# Designing a minibinder for a ferredoxin-type protein

The surface this binder covers is a patchwork of loops and strands: a loop carrying arginine, cysteine and valine, a pair of glycines beside a leucine, and a run of threonines leading into a helix. It belongs to a 4Fe-4S ferredoxin-type domain-containing protein from Streptosporangiaceae, and the 71-residue binder meets it with helices 1 and 3. All structures and outcomes here come from computation, with nothing measured in the lab.

Target sequence: MSGVRDLLEEYHGLHVAPVQEGHERIAWATPTARCVRVRVREHTCSGCAPCYEFCVAGGLAFIRRSVKGVIHETVWTTTAEAERVWAAMLRGEAR

Starting binder: MEEYQEAVEAIEEILNKGNAGNYEEIKDYFKLLVKYGIREDYKDALEDHKDILRKKLGDEFLEEIERLFRN

The two are predicted to dock like this:
Amino acid sequence: MSGVRDLLEEYHGLHVAPVQEGHERIAWATPTARCVRVRVREHTCSGCAPCYEFCVAGGLAFIRRSVKGVIHETVWTTTAEAERVWAAMLRGEAR
Amino acid sequence: MEEYQEAVEAIEEILNKGNAGNYEEIKDYFKLLVKYGIREDYKDALEDHKDILRKKLGDEFLEEIERLFRN
Repeated sequence: MSGVRDLLEEYHGLHVAPVQEGHERIAWATPTARCVRVRVREHTCSGCAPCYEFCVAGGLAFIRRSVKGVIHETVWTTTAEAERVWAAMLRGEAR
Repeated sequence: MEEYQEAVEAIEEILNKGNAGNYEEIKDYFKLLVKYGIREDYKDALEDHKDILRKKLGDEFLEEIERLFRN
């Protein structure tokens, strides 16, 4: 992660599309304590609110939402299911 | 399948809560990971838990778990 973002553009990175009418509603939950290290595989623009992170840990995956320092997570699932939800979020089909 | 996610969570609960005296239960959950999970996921589960398994349960137990992934 270099700091060159400000030199090239006002901001950059992934952004979620505007949410569509009738979108899938994600059940956001408070974070679960785990004994494994969480690794962020992909994230939306850190300058946006909310910021979303695709996370993997211990053989599971989940999406983490950060808004004004408040953290929520999806349930932890297989990578395939988390990837489905992630793609839907980016397209505005889930939020 | 929900069986995979539940097995991962059970392994973590046993290891995190210090219930490591139940070796057969942990091994049974790892068998479920192989049965219901895809290789990418259950290999990640093993790699991320390898150090705590070795520390709490020993090298011989870890080798038993690793054999499940070769069979």

Each mutant is compared with the baseline, the best design so far, and its changes carry forward only if it comes out ahead. Residues belong to the binder unless marked as the target's.

## The glycine pair and the arginine loop

Q: What does Y4→I + E40→I + D41→Y + D44→G do? Y4 and D44 hydrogen-bond to the target's G59 backbone, D44 also pairs with target R39, D41 hydrogen-bonds to target T79, and E40 grazes target R41 and T79.

A: Computed binding goes down sharply, and the mutant has no reliable placement on the target. Losing several polar links at once is the likely cause, though no single change can be blamed.

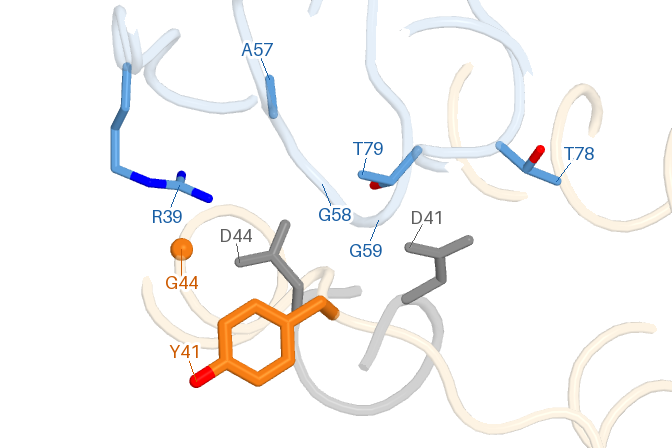
Overlay of D41→Y + D44→G near target R39, G59 and T79, with old side chains gray, new ones orange and target residues blue. Only one of the repeated predictions is pictured each time, with dashes for its possible hydrogen bonds; the discussion ignores those that don't recur across predictions.

Q: How does E12→I + D44→G fare? E12, on helix 1, forms a salt bridge with target R34 and rests against target C35, while D44, on helix 3, pairs with target R39.

A: It comes out behind in the prediction, with its position uncertain. Neither replacement can pair with arginine, which may explain the loss.

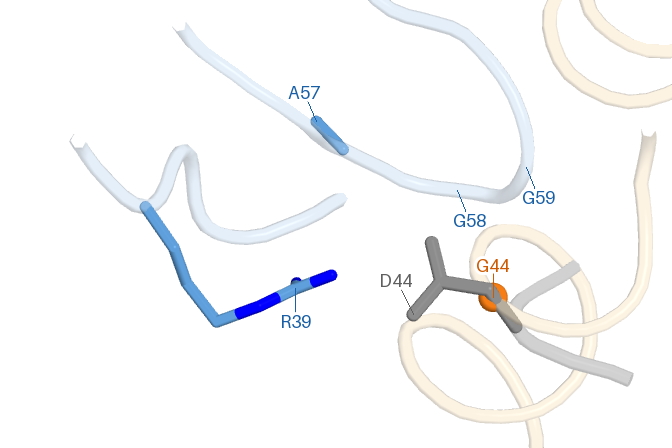
Overlay of D44→G near target R39, G58 and G59.

Q: What about E12→A alone, at the same contact with target R34 and C35?

A: Predicted affinity decreases steeply, and no dependable complex emerges. Alanine is probably too short to reach this loop.

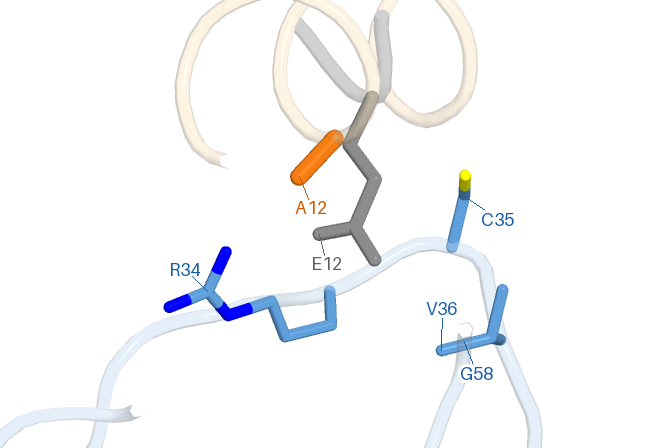
Overlay of E12→A near target R34, C35 and V36.

Q: What follows from Q5→W + D48→I? Q5 lies against target L60 and T77. D48 touches target V36, pairs with target R39 and hydrogen-bonds to the target's G58 backbone.

A: Computed binding goes down, and the docking is unclear. Isoleucine cannot make aspartate's polar links, and tryptophan may be too bulky.

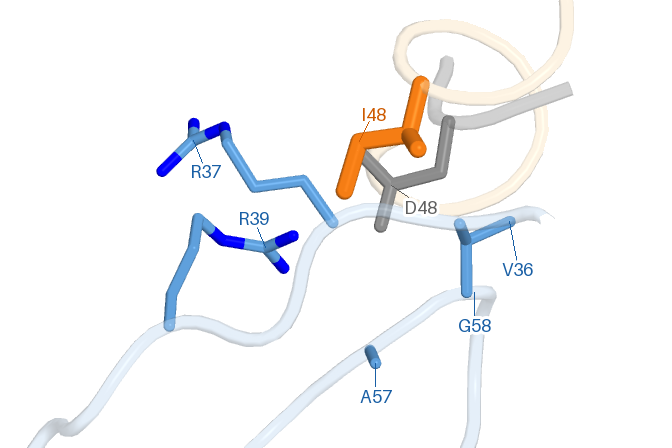
Overlay of D48→I near target V36, R39 and G58.

Q: What is the effect of E9→Q + N16→M + D41→Q + D48→Y? On helix 1, E9 pairs with target R34 and N16 touches target C35. The two aspartates hold target T79, R39 and G58.

A: The mutant falls far behind in the prediction and lacks a trustworthy placement. Removing three acids may cost too much on this arginine-rich surface.

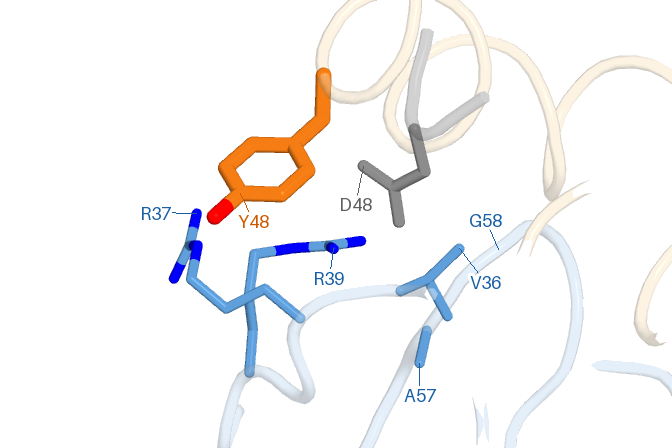
Overlay of D48→Y near target V36, R39 and G58.

Q: Where does Y4→V + V8→Y lead? Both helix 1 residues touch target L60, and Y4 also reaches target G59 and T78.

A: Predicted affinity stays about level, so the baseline stands. The binder sits differently, and neither new residue keeps steady contact. The tie therefore says little about their fit at the original site.

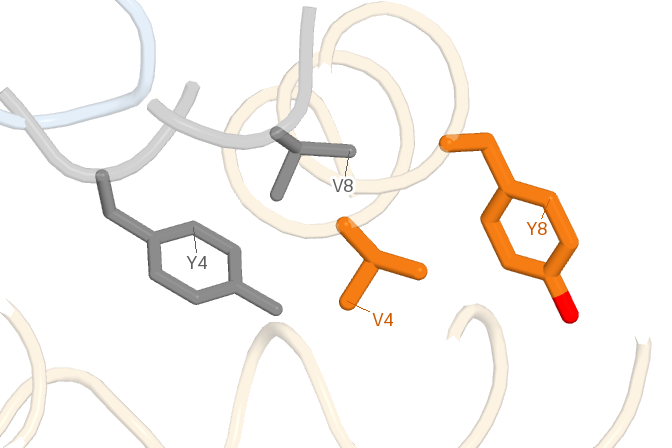
Overlay of Y4→V + V8→Y, with no target residue near enough to draw.

Q: What happens with A45→Y + D48→Y on helix 3? A45 brushes target G58 and G59, and D48 links to target R39 and G58.

A: Predicted affinity decreases, with no clear binding arrangement. Two rings may crowd the glycine backbone, and the charge that suits target R39 is gone.

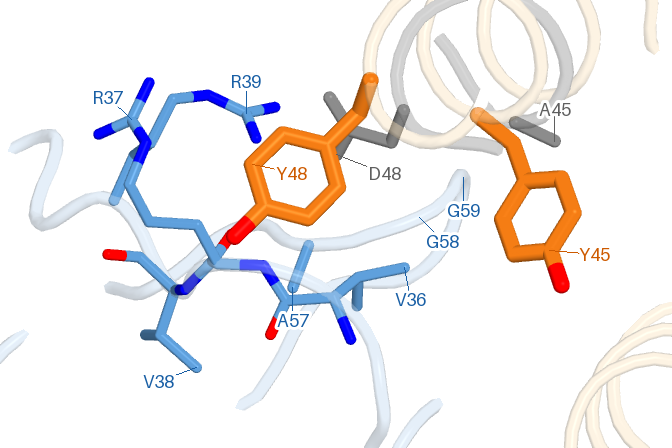
Overlay of A45→Y + D48→Y near target R39, G58 and G59.

## Around the target's L60 and threonines

Q: What does Q5→V do where glutamine meets target L60 and T77?

A: Computed binding goes up by a wide margin, and this mutant becomes the baseline. Valine touches the same two residues. Its compact, nonpolar side chain probably suits the leucine and the threonine methyl better than a flexible amide does.

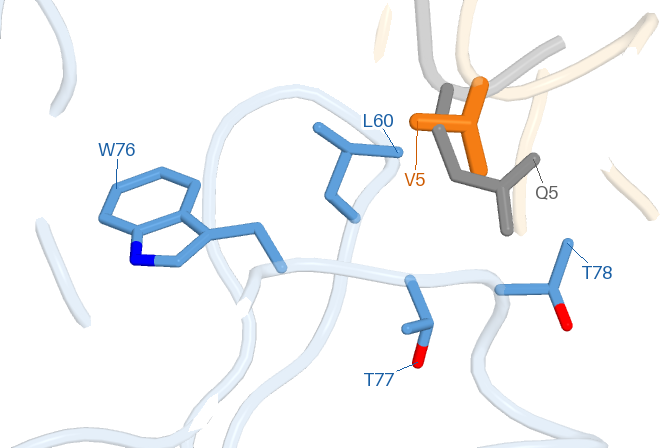
Q5→V beside target L60, W76, T77 and T78.

Q: How does V5→A + E12→K + D41→W + A45→L compare? V5 touches target L60 and T77, and D41 bonds to target T79. E12 now only skims target V36 and G58, as A45 does the target's glycines.

A: It lands well behind in the prediction, without a settled position. Lost packing, lost hydrogen bonds and a positive charge near target R34 could all contribute.

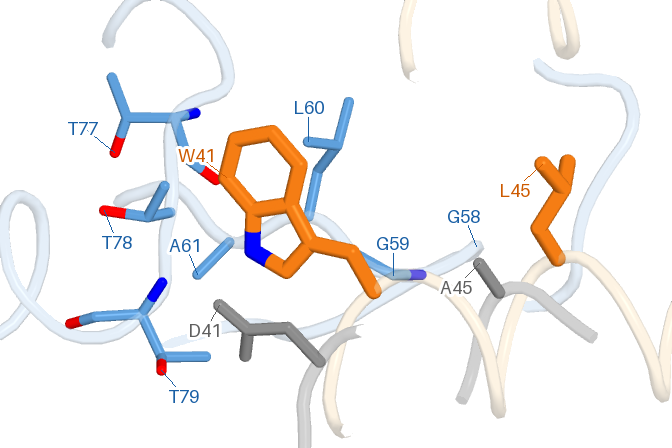
Overlay of D41→W + A45→L near target G58, G59 and T79.

Q: What comes of Y4→M? The tyrosine hydrogen-bonds to the target's G59 backbone and leans on target L60 and T78.

A: Predicted affinity decreases greatly, and the placement becomes unreliable. Methionine is hydrophobic but has neither ring nor hydroxyl, suggesting that this arrangement relies on one or both.

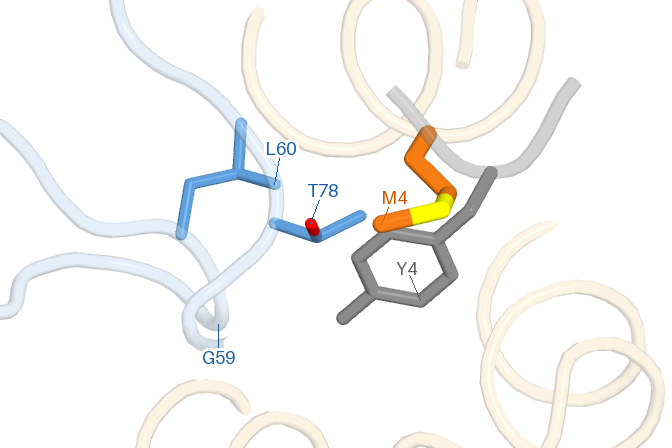
Y4→M beside target G59, L60 and T78.

Q: What about E40→W, where the baseline has a salt bridge to target R41?

A: Computed binding goes down. Tryptophan only grazes target R41, T79 and E83, and D44 loses its hold on target G59. Binder R39 gains a salt bridge to target E83 and E12 packs against target R34, but these apparently do not compensate.

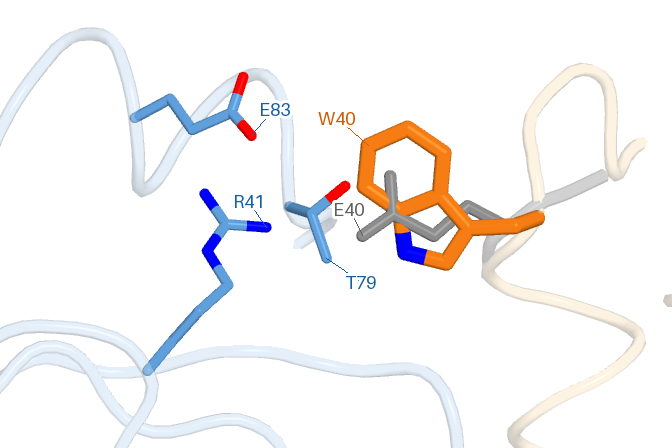
E40→W beside target R41, T79 and E83.

## The target's C35 loop and its neighbours

Q: How does E12→M + N16→Q + K31→R + R39→K fare? E12 skims target V36 and G58, N16 brushes target C35, and binder K31 and R39 make no lasting contact.

A: It comes out ahead in the prediction and becomes the baseline. M12 nestles against target V36, G58 and W76, and Q16 against target C35, although D44 lets go of target G59. R31 and K39 still make no steady contact. Fuller packing from helix 1 is the likely reason, but no change is tested alone.

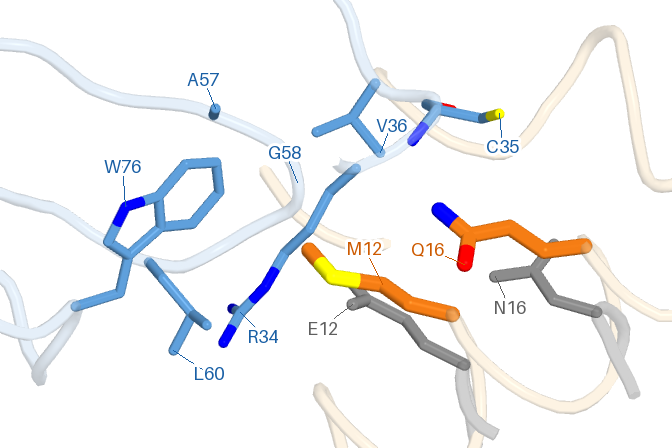
E12→M + N16→Q beside target C35, V36, G58 and W76.

Q: What does V5→I + E40→D + D41→E + A45→L do? V5 touches target L60 and T77, E40 pairs with target R41 near target E83, D41 bonds to target T79, and A45 skims the target's glycines.

A: Computed binding goes down heavily, leaving no convincing complex. Each change keeps its chemical class, so side-chain size probably matters at one or more of these sites.

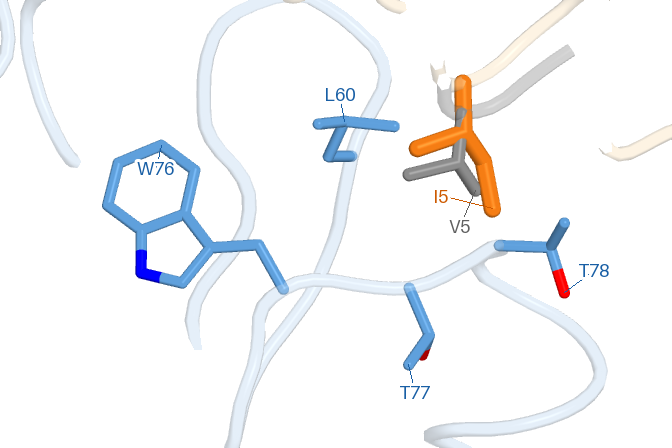
Overlay of V5→I near target L60, W76 and T77.

Q: What is the effect of K17→N, at a helix 1 position with no regular target contact?

A: Predicted affinity is essentially unchanged, and the baseline keeps K17. Asparagine also stays clear of the target, which likely explains the tie.

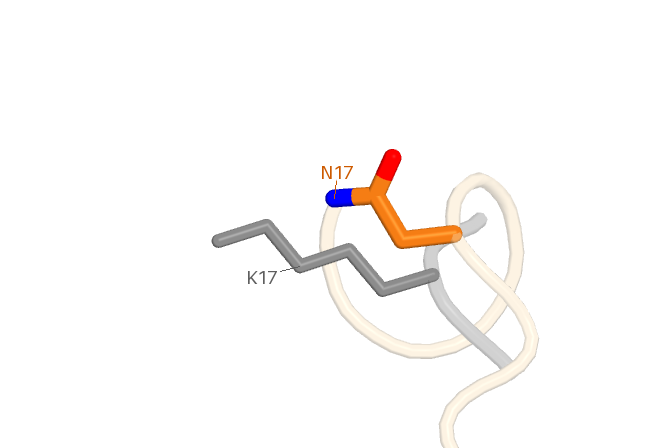
K17→N, with no target residue near enough to draw.

Q: What happens with H49→L, where histidine lies against target V36 and G58?

A: The mutant comes out far behind in the prediction. The binder adopts another position, and leucine has no steady partner. Histidine's flat, polar ring may fit the glycine backbone better than a branched side chain.

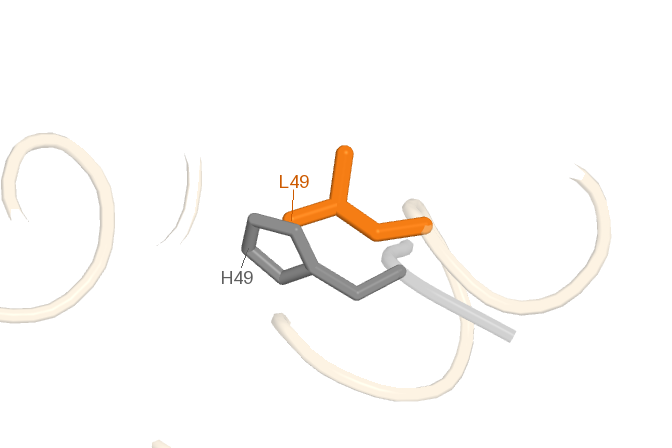
Overlay of H49→L, with no target residue near enough to draw.

## The arginines and the threonine end

Q: What follows from E40→D + A45→S? E40 pairs with target R41, and A45 lightly touches target G58 and G59.

A: Predicted affinity decreases markedly, with the docking in doubt. Aspartate may fall short of the arginine, or serine may weaken helix 3.

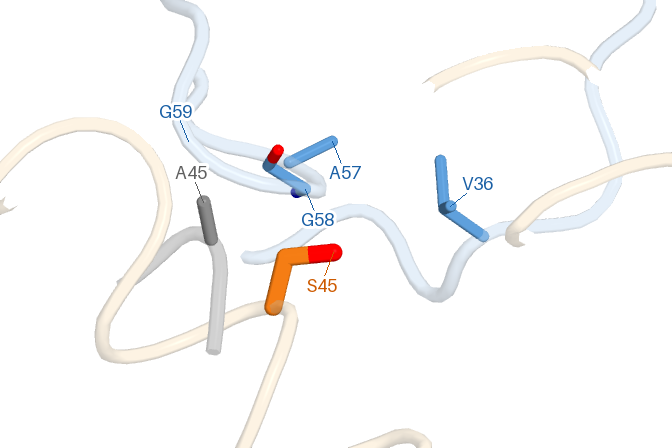
Overlay of A45→S near target V36, G58 and G59.

Q: How does E9→K compare? The glutamate rests against target R34 and forms a salt bridge with it.

A: Computed binding goes down a long way. Lysine only brushes target L60 and W76, while Y4 loses target T78, E40 loses target R41, and D41 loses the target's T79 backbone. Repulsion from target R34 may shift the binder.

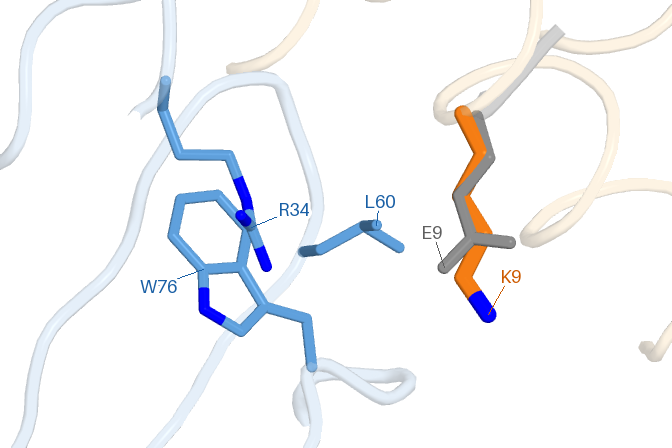
E9→K beside target R34, L60 and W76.

Q: What about D41→S? The aspartate hydrogen-bonds to both the backbone and side chain of target T79.

A: It trails far behind in the prediction, with no secure placement. Serine, shorter and uncharged, probably cannot make both bonds at the start of this target helix.

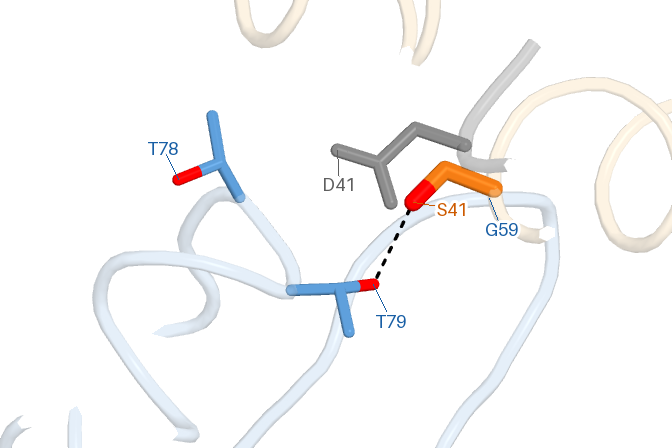
Overlay of D41→S near target G59, T78 and T79.

Q: Where does E9→L + Y42→R lead? E9 pairs with target R34, and Y42, on helix 3, has no lasting target contact.

A: Predicted affinity increases, and both changes are kept. L9 settles on target L60, while R42 finds no steady partner. M12 gains target C35, and Q16 gains target R34 and a hydrogen bond to the target's A33 backbone. Y4 loses target T78, and E40 and D44 lose their salt bridges. Better helix 1 packing plausibly outweighs these losses, though the two changes cannot be separated.

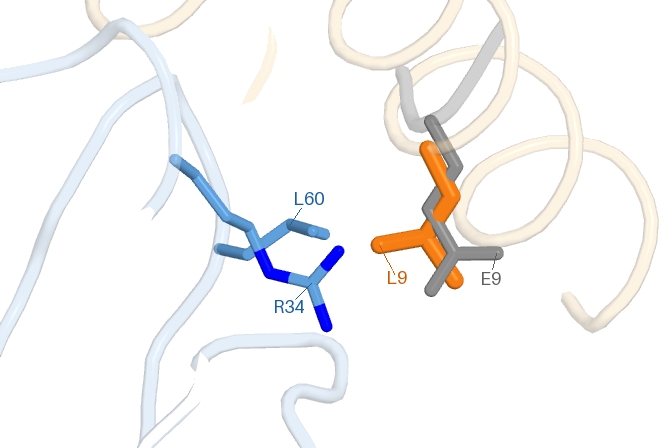
E9→L beside target R34 and L60.

## What this target wants

That last mutant is the best overall, far ahead of the start in the prediction and with a confidently modelled interface. It carries Q5→V + E9→L + E12→M + N16→Q + K31→R + R39→K + Y42→R.

Final binder: MEEYVEAVLAIMEILQKGNAGNYEEIKDYFRLLVKYGIKEDRKDALEDHKDILRKKLGDEFLEEIERLFRN

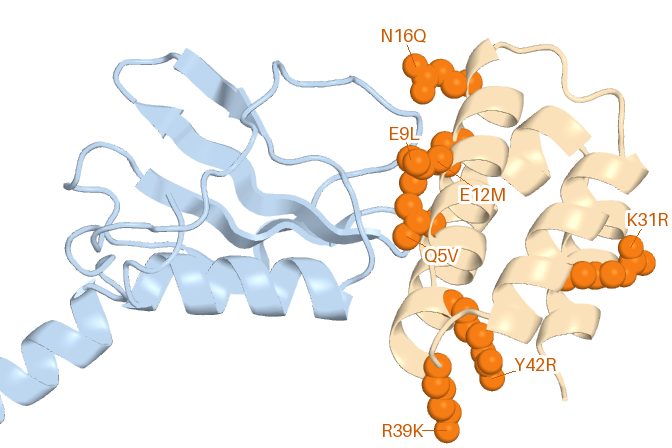
The final complex, with the target pale blue, the binder pale orange and the changed side chains as orange spheres.

On helix 1, the predictions favor nonpolar V5, V8 and L9 around target L60, with Y4 bonding to the target's G59 backbone. They also favor a long, uncharged M12 reaching target C35, V36 and W76, and Q16 bonding to the loop's backbone. Of the gains, only valine at position 5 is shown by a single change.

On helix 3, they favor D41 for target T79, D48 for target R39 and G58, and the H49 ring against target V36 and G58. Position 45 appears best left as alanine, though it is only ever changed in combination.

The predictions disfavor lysine at 9, alanine at 12, methionine at 4, tryptophan at 40, and replacing either aspartate anchor or H49. Salt bridges matter unevenly: the final design gives up those from positions 9, 12 and 44, but keeps the one between D48 and target R39.